A lone tryptophan sits on a histidine-rich β-sheet in bacterial S-adenosylmethionine decarboxylase proenzyme, the precursor of an enzyme of polyamine synthesis. This sheet was the target site for a 76-residue minibinder. All structures and binding changes described here came from a computational model that assessed predicted interfaces, and none was measured.

Target sequence: MPEHSPVGRHILLELSGCSAALLRSEEQLECLLVEGARAGGATVVSSHFHGFEPQGVSGVVVIAESHVTIHTWPEHGYAAVDVFTCGEHLVADCVGDEVVARLRADHVKRTVVNRAPAGSDVLPPVSQNVEGACYA

Starting binder sequence: MSLEEIARVAEEIKDYPDYKERAEELFKEYFDDPDLELAEAVALEDDGGDRIFVVFLRYRRGGRWIPEVIVFRIRA

Computed backbone of the complex, before any changes:
């Protein structure tokens, strides 16, 4: 049981070795991320995906208090996923695990960033500037 | 685009009934940049009355387009 939590938790996932065909498909990615969010215990509000020219998909699954985002580079077999939740650390972790399993990457790099108000006794934030990372 | 600029757009559009179109206008007004493309914007209200804005964009840096998605949530 959490007694003290930061105000938000980002799980940054860098997935390599994904299927290029999967990473091009808005429809498959939307289904996969929505299913992953639900399986991880999130309440899905909506989902929105956009395919860029010549290829690559950006998408978001809006959940009750946060969101899951994805950006894909099919030409590199690479996807960047950010799972953000406010105050629900276990949901973020579970959603991350479910999305990773569904994307079937050869390699996954996971970075956790906790966010807290200035002057808080909560854990110091871990922040990264990541190429292609979204503002969130 | 900075977080402050993004937050200013979200604050300005929160009470407009046509805020999807207003968000697009404001992004162009704040950012007259040929290296920035607004691809899609979505606005919705959840069951709790929170307003949610999703903006898909990309920007060009070093000759490459970098995708970005921005999600605002404004509590009722």
């Amino acid at each position: 049981m959490p007694e003290h939590s930061p105000v938000g938790r980002h799980i940054l996932l860098e997935l390599s070795g994904c299927s290029a065909a999967l990473l091009r498909s808005e429809e498959q990615l939307e289904c996969l991320l929505v299913e992953g969010a639900r399986a991880g215990g999130a309440t899905v509000v909506s989902s929105h995906f956009h395919g860029f020219e010549p290829q690559g998909v950006s998408g978001v699954v809006v959940i009750a208090e946060s969101h899951v985002t994805i950006h894909t580079w099919p030409e590199h077999g690479y996807a960047a996923v950010d799972v953000f939740t406010c105050g629900e650390h276990l949901v973020a972790d579970c959603v991350g695990d479910e999305v990773v399993a569904r994307l079937r990457a050869d390699h996954v790099k996971r970075t956790v960033v906790n966010r807290a108000p200035a002057g808080s006794d909560v854990l110091p934030p871990v922040s990264q500037n990541v190429e292609g990372a979204c503002y969130a | 685009m900075s977080l402050e600029e993004i937050a200013r757009v979200a604050e300005e559009i929160k009470d407009y009934p046509d805020y999807k179109e207003r968000a697009e206008e404001l992004f162009k007004e704040y950012f007259d940049d040929p290296d920035l493309e607004l691809a899609e914007a979505v606005a919705l209200e959840d069951d709790g009355g929170d307003r949610i804005f999703v903006v898909f964009l990309r920007y060009r840096r070093g000759g490459r387009w970098i995708p970005e998605v921005i999600v605002f949530r404004i509590r009722a």

The binder began with three strands against the target. Its first strand met the target's His48, His50 and Phe52, its second crossed those residues and reached Val60 and Val62, and its third ran from the target's Trp73 past His71 and His67 to the Ala64–Glu65 loop. Each variant was compared with the template, meaning the best design up to that point.

## Positions 54 and 56

V54E/F56I, both in the binder's second strand, was far less likely to bind, by the model. In the template, Val54 had rested on the target's Val60, while Phe56 had covered the target's His48, Phe49, His50, Ser58 and Gly59. The variant had no reliable pose from which to read new contacts. Burying a carboxylate against a valine could be costly, as could losing the broad aromatic ring, and this pair alone could not separate the two. The starting design remained the template.

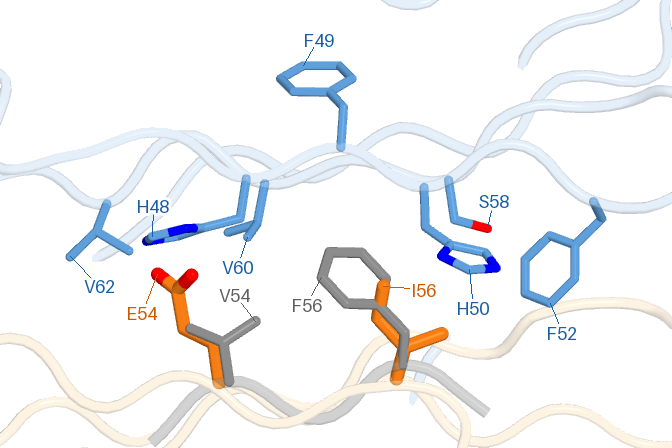
V54E/F56I laid onto the earlier pose, with old side chains in gray, new ones in orange and target residues, including His48, His50 and Val60, in blue. The close-ups each come from a single predicted structure, whose polar contacts are dashed; some don't hold up in repeat predictions, and the text doesn't count them.

## Position 71

V71R, in the third strand, underperformed badly in silico and was discarded. The binder's Val71 had packed against the target's His67, and with arginine the model could not place the binder with confidence. A long, charged side chain probably could not fit or stay solvated in a spot that suited a compact, nonpolar one.

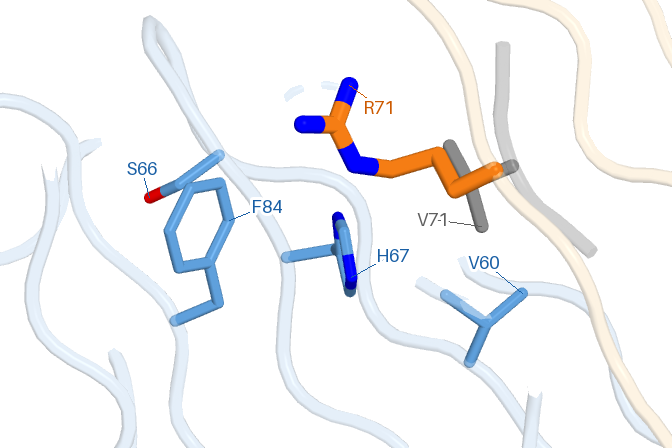
V71R laid onto the earlier pose, near the target's Val60, Ser66, His67 and Phe84.

## Positions 3 and 68

L3H/E68K ranked level with the template and was not kept. Position 3, in the binder's first helix, had no lasting target contact as leucine or histidine. In the third strand, Glu68 had grazed the target's His71 and Tyr135, and Lys68 grazed only His71. The tolerated charge reversal suggested that this side chain contributed little to the interface.

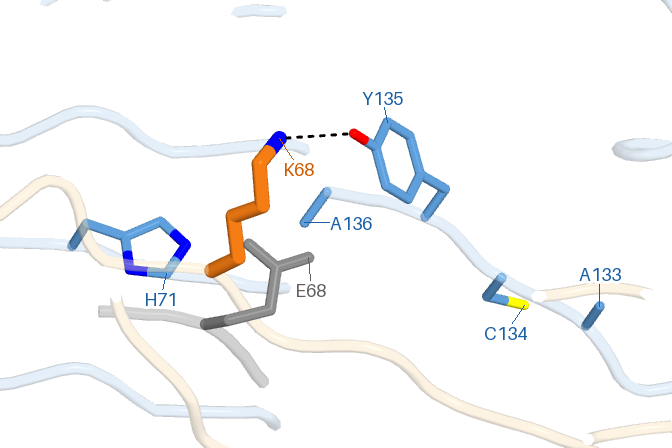
E68K beside the target's His71 and Tyr135.

## Positions 67 and 68

P67E/E68R, at neighboring third-strand positions, was expected to reduce affinity and was dropped. The binder's Pro67 had nestled against the target's His71 and Trp73, whereas Glu68 had only brushed the target. No dependable pose emerged for the variant. Since position 68 had already accepted a positive charge, P67E was the likelier cause, though it was not isolated. Proline's nonpolar ring generally sits well against aromatic faces, which a carboxylate does not.

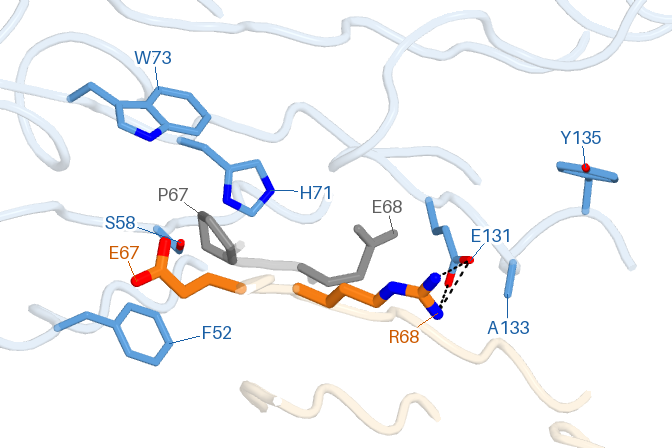
P67E/E68R with the target's His71, Trp73 and Tyr135 among the residues drawn.

## Position 57

With L57K, in the second strand, the binder was less likely to bind, by the model, and the template stood. Leu57 had made only a glancing contact with the target's Phe52, and the lysine variant's placement was uncertain. So small a contact did not explain the loss. Because side chains alternate faces along a strand, Leu57 may instead have supported the binder's own core.

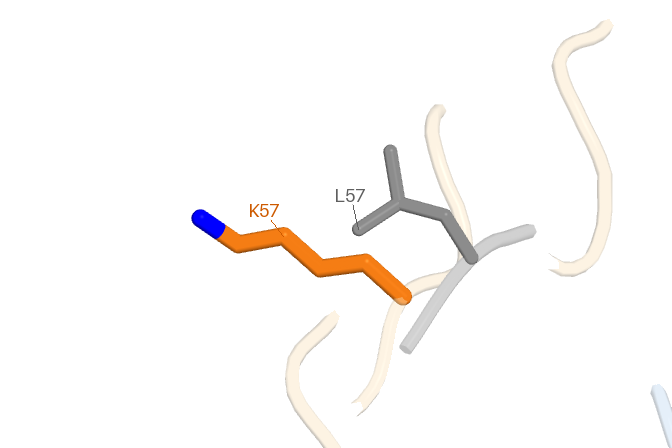
L57K, with no target residue near enough to be drawn.

## Position 44

L44F, in the first strand, was expected to leave affinity about unchanged. Leu44 had skimmed the target's Val45, Ser46 and His48, whereas Phe44 packed against Ser46 and His48 in a shifted pose. The larger ring made firmer contact, but any benefit may have been offset by the shift. Leucine was retained.

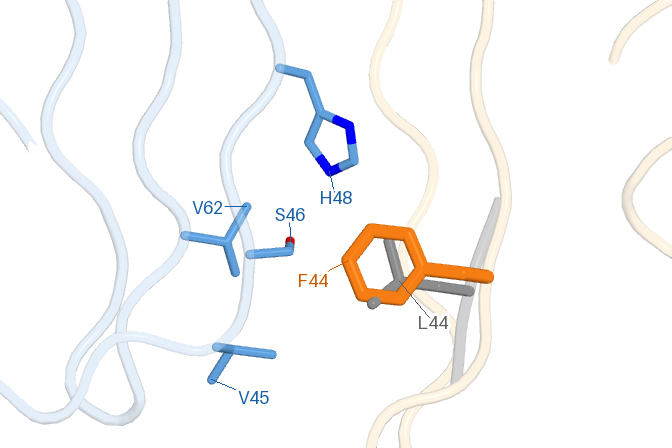
L44F near the target's Val45, Ser46 and His48, with the old binder laid onto the new pose.

## Positions 52 and 58

I52Y/R58F, both in the second strand, ranked far lower and was rejected. The binder's Ile52 had packed on the target's Val62. Its Arg58 had lain against the target's Phe52 while hydrogen-bonding to the backbone of Glu53. The variant yielded no trustworthy pose. Tyrosine may have been too bulky opposite Val62, and a phenylalanine side chain cannot make arginine's hydrogen bond, so either mutation could have been responsible.

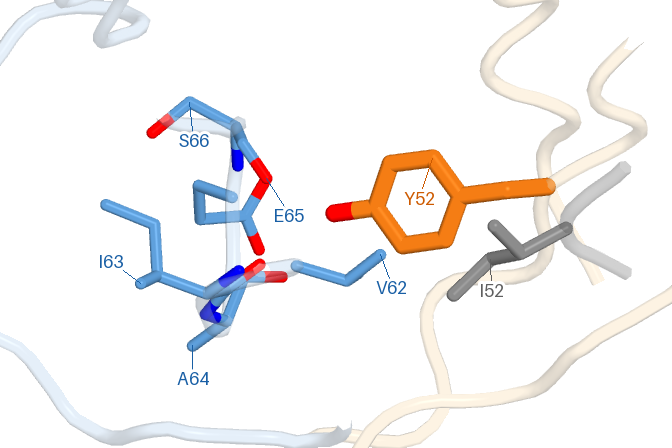
I52Y laid onto the earlier pose, beside the target's Val62 and the stretch from Ile63 to Ser66.

## Position 56

F56I on its own outperformed the template by a wide margin in silico. Like phenylalanine, Ile56 packed on the target's His48, Phe49 and His50, but it exchanged Ser58 and Gly59 for Phe52. The pose shifted, and the binder lost both the hydrogen bond from Glu40 to the target's His50 and the packing of Val54 on the target's Val60.

The gain despite these losses suggested a better overall fit, with a smaller, β-branched side chain that favors strands settling among the target's rings. It also implicated V54E in the first variant's poor result, since that mutation was the only difference between the two. The F56I design became the template.

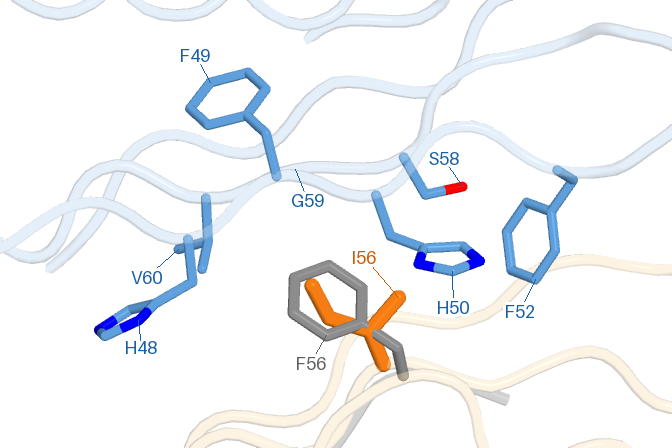
F56I among the target's His48, Phe49, His50, Phe52, Ser58 and Gly59.

## Position 68

E68P was expected to hurt severely and was not adopted. The binder's Glu68 had only a faint contact with the target's His71, and the proline variant could not be positioned reliably. Given that lysine had been tolerated here, the backbone was the probable issue. Proline lacks an amide hydrogen and restricts the chain, so a second one directly after Pro67 may have distorted the third strand.

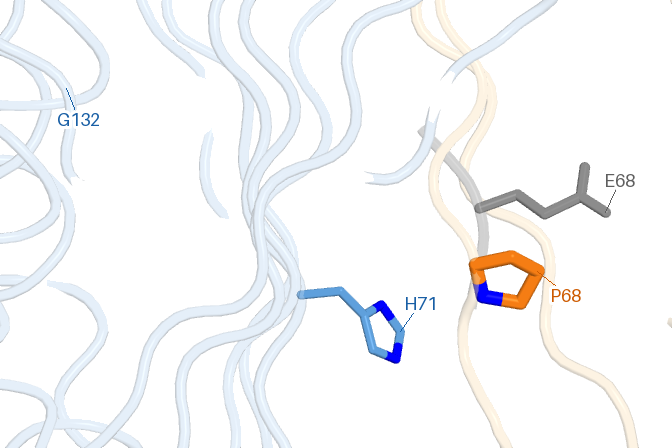
E68P near the target's His71 and Gly132.

## Positions 54 and 72

V54Y/F72W, in the second and third strands, ranked far below the template, which stayed in place. Val54 had been packing on the target's His48. Tyr54 kept that contact, added a hydrogen bond to His48 and reached Val60. Trp72 brushed the target's Val122, where Phe72 had made no steady contact.

Meanwhile, the binder's Ile56 lost its contact with the target's Phe49. Tyrosine may have crowded that neighboring packing, or tryptophan may have strained the binder's fold. In either case, new contacts did not amount to a better predicted interface.

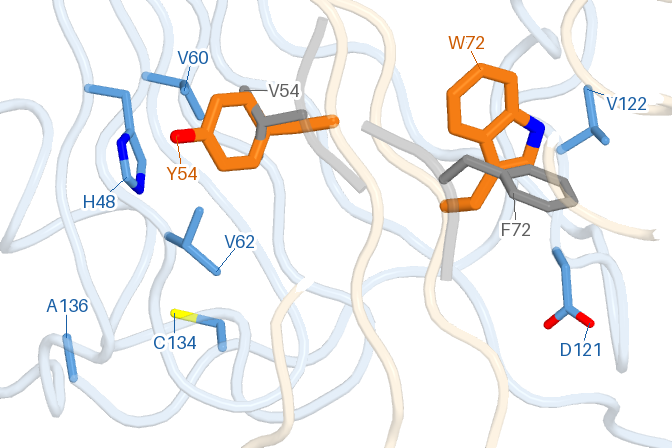
V54Y/F72W with the target's His48, Val60, Val62 and Val122.

## Positions 39 and 67

A39R/P67I, in the first and third strands, was much less likely to bind, by the model, and was set aside. The binder's Ala39 had fitted against the target's His50 and Phe52, and Pro67 against His71 and Trp73. The variant's pose was too uncertain to interpret. Arginine may have overfilled a space suited to a methyl group, while isoleucine could not reproduce proline's ring or backbone constraint. Both variants that replaced Pro67 fared poorly, though each carried a second mutation.

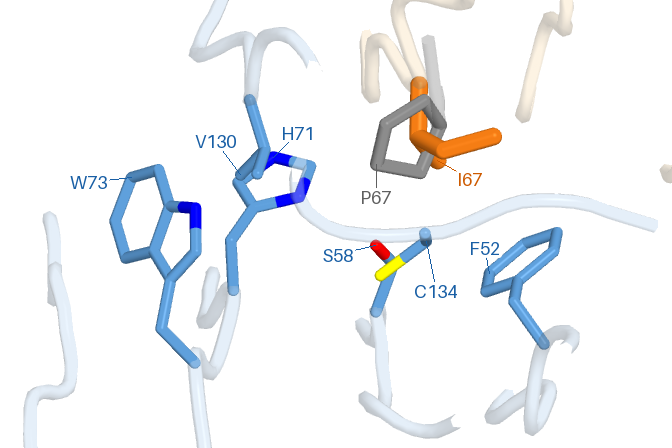
P67I beside the target's Phe52, His71 and Trp73.

## Position 3

L3F made no appreciable difference in silico, so the template was unchanged. Neither leucine nor phenylalanine at this first-helix position held a contact with the target, and the added ring apparently had no steady partner.

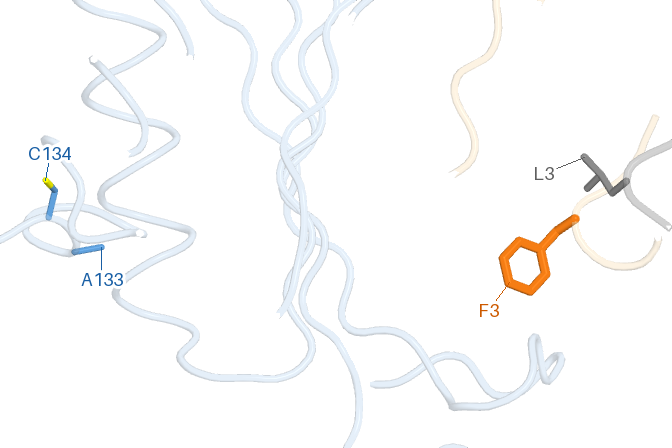
L3F with the target's Ala133 and Cys134.

## Positions 3 and 23

L3N/A23V, in the first and second helices, was expected neither to help nor to hurt and was not taken forward. Asn3 just reached the target's Tyr135, where leucine had held no contact, and position 23 made no steady target contact as alanine or valine. Having accepted histidine, phenylalanine and asparagine, position 3 appeared to matter little.

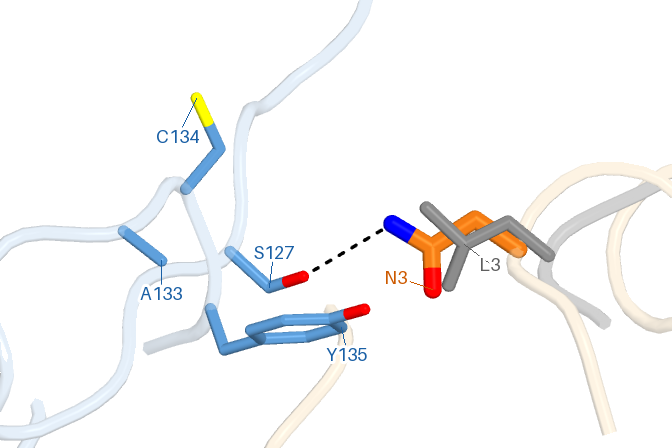
L3N near the target's Ser127, Ala133, Cys134 and Tyr135.

## Positions 56 and 69

I56S/V69I, in the second and third strands, was expected to reduce affinity sharply and was abandoned. Ser56 held none of isoleucine's contacts with the target's His48, Phe49, His50 and Phe52. In a shifted pose, Ile69 kept valine's contacts with the target's Val60 and His71, lost Thr69 and gained Ser58 and Gly59.

The loss of packing at position 56 was the most plausible cause, although V69I may have contributed. Serine was probably too small and polar to fill the space that suited isoleucine.

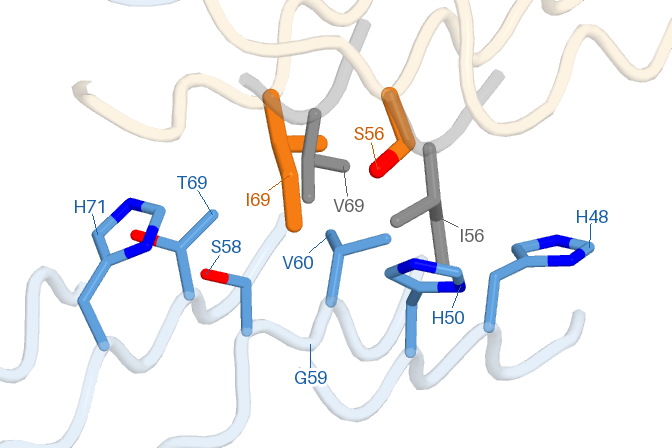
I56S/V69I with the target's His48, His50, Val60, Thr69 and His71.

## Positions 40 and 72

E40K/F72V, in the first and third strands, was more likely to bind, by the model. Glu40 had only grazed the target's His48 and Phe49, whereas Lys40 formed a hydrogen bond to the backbone of Phe49. Position 72 had no lasting target contact before or after. The pose shifted, and the binder's Val54 regained its packing on the target's Val60.

Lysine's side chain can donate a hydrogen bond to a backbone carbonyl, which glutamate's normally cannot, and that may have helped secure the first strand. F72V could also have altered how the binder's sheet sat, so the credit belonged to the pair. Both mutations entered the template.

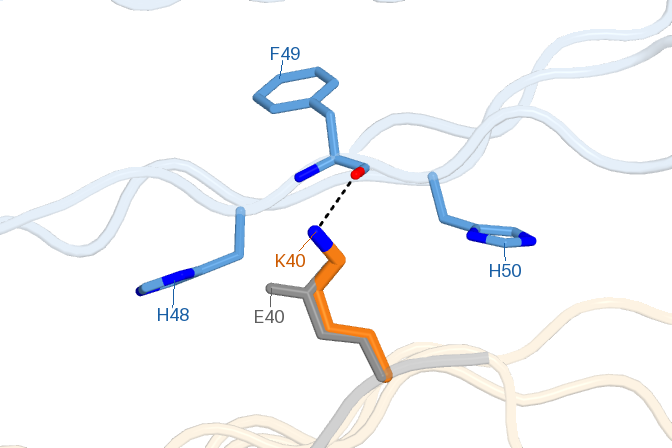
E40K alongside the target's His48, Phe49 and His50.

## Positions 11 and 48

E11I/G48K, in the first helix and a loop, ranked about the same as the template and was not retained. Neither original residue had a steady target contact. Ile11 packed on the target's Val130, and Lys48 formed a salt bridge with the target's Glu65. Both pairings were chemically sensible, but at the rim of the interface their benefit may have been spent on desolvation and on ordering flexible groups.

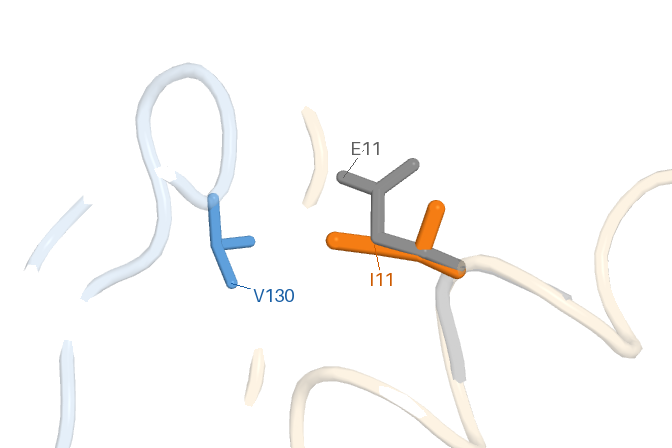
E11I beside the target's Val130, with the old binder laid onto the new pose.

## Positions 27 and 43

F27L/A43V, in the second helix and first strand, underperformed in silico and was dropped. Neither position held a target contact before or after, yet the pose shifted and the binder's Val54 again came off the target's Val60. Altered packing within the binder may have moved its binding face, although neither mutation was tested alone.

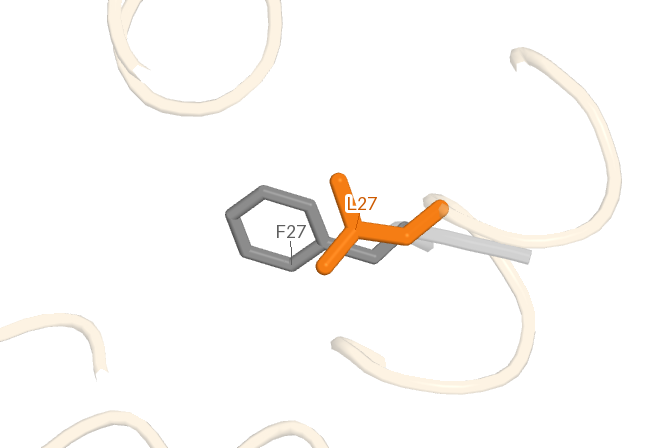
F27L, with no target residue within drawing range.

## What the target favored

The best design carried E40K/F56I/F72V. It ranked far higher than the starting binder, and its interface was predicted with confidence.

Final binder sequence: MSLEEIARVAEEIKDYPDYKERAEELFKEYFDDPDLELAKAVALEDDGGDRIFVVILRYRRGGRWIPEVIVVRIRA

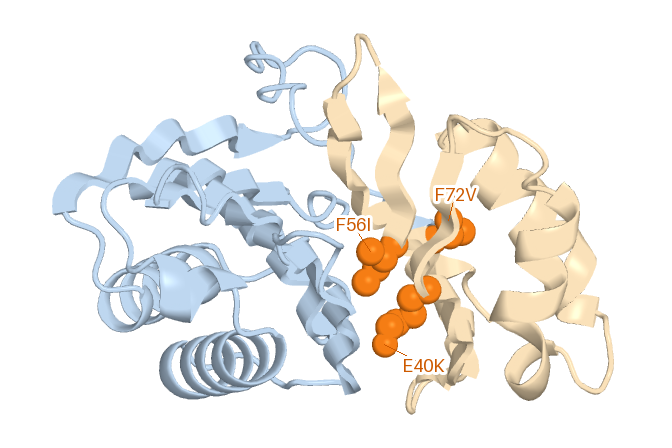
The final complex, with the target in pale blue, the binder in pale orange and the side chains that differ from the start as orange spheres.

The predictions favored compact, nonpolar side chains across the target's sheet. The clearest case was binder position 56, where isoleucine against the target's His48, Phe49, His50 and Phe52 was preferred to phenylalanine, and a serine-bearing variant fared poorly. Valine at binder position 71, facing the target's His67, was strongly preferred to arginine, and valine at 54, over the target's His48 and Val60, to glutamate.

With less direct support, the predictions favored keeping the binder's Ala39 against the target's His50 and Phe52, Ile52 against Val62, Pro67 against His71 and Trp73, and Val69 against Gly59, Val60, Thr69 and His71. The binder's Val42 and Asp46 also packed on the target's His48 and Val45, respectively, but were never varied.

Long, basic side chains suited the edges. The binder's Lys40 hydrogen-bonded to the backbone of the target's Phe49, Arg58 to that of Glu53 and Arg73 to that of Ile63, while Arg75 formed a salt bridge with the target's Glu65. None of these was tested in isolation.

The predictions argued against charge in the packed center, proline at binder position 68 and, less certainly, large aromatics at 52 and 54. They also called for care at binder positions 27, 43 and 57, where changes could hurt despite little or no target contact. Extra contacts at the rim brought no predicted gain, and the designs the model preferred were those that appeared to seat the sheet better.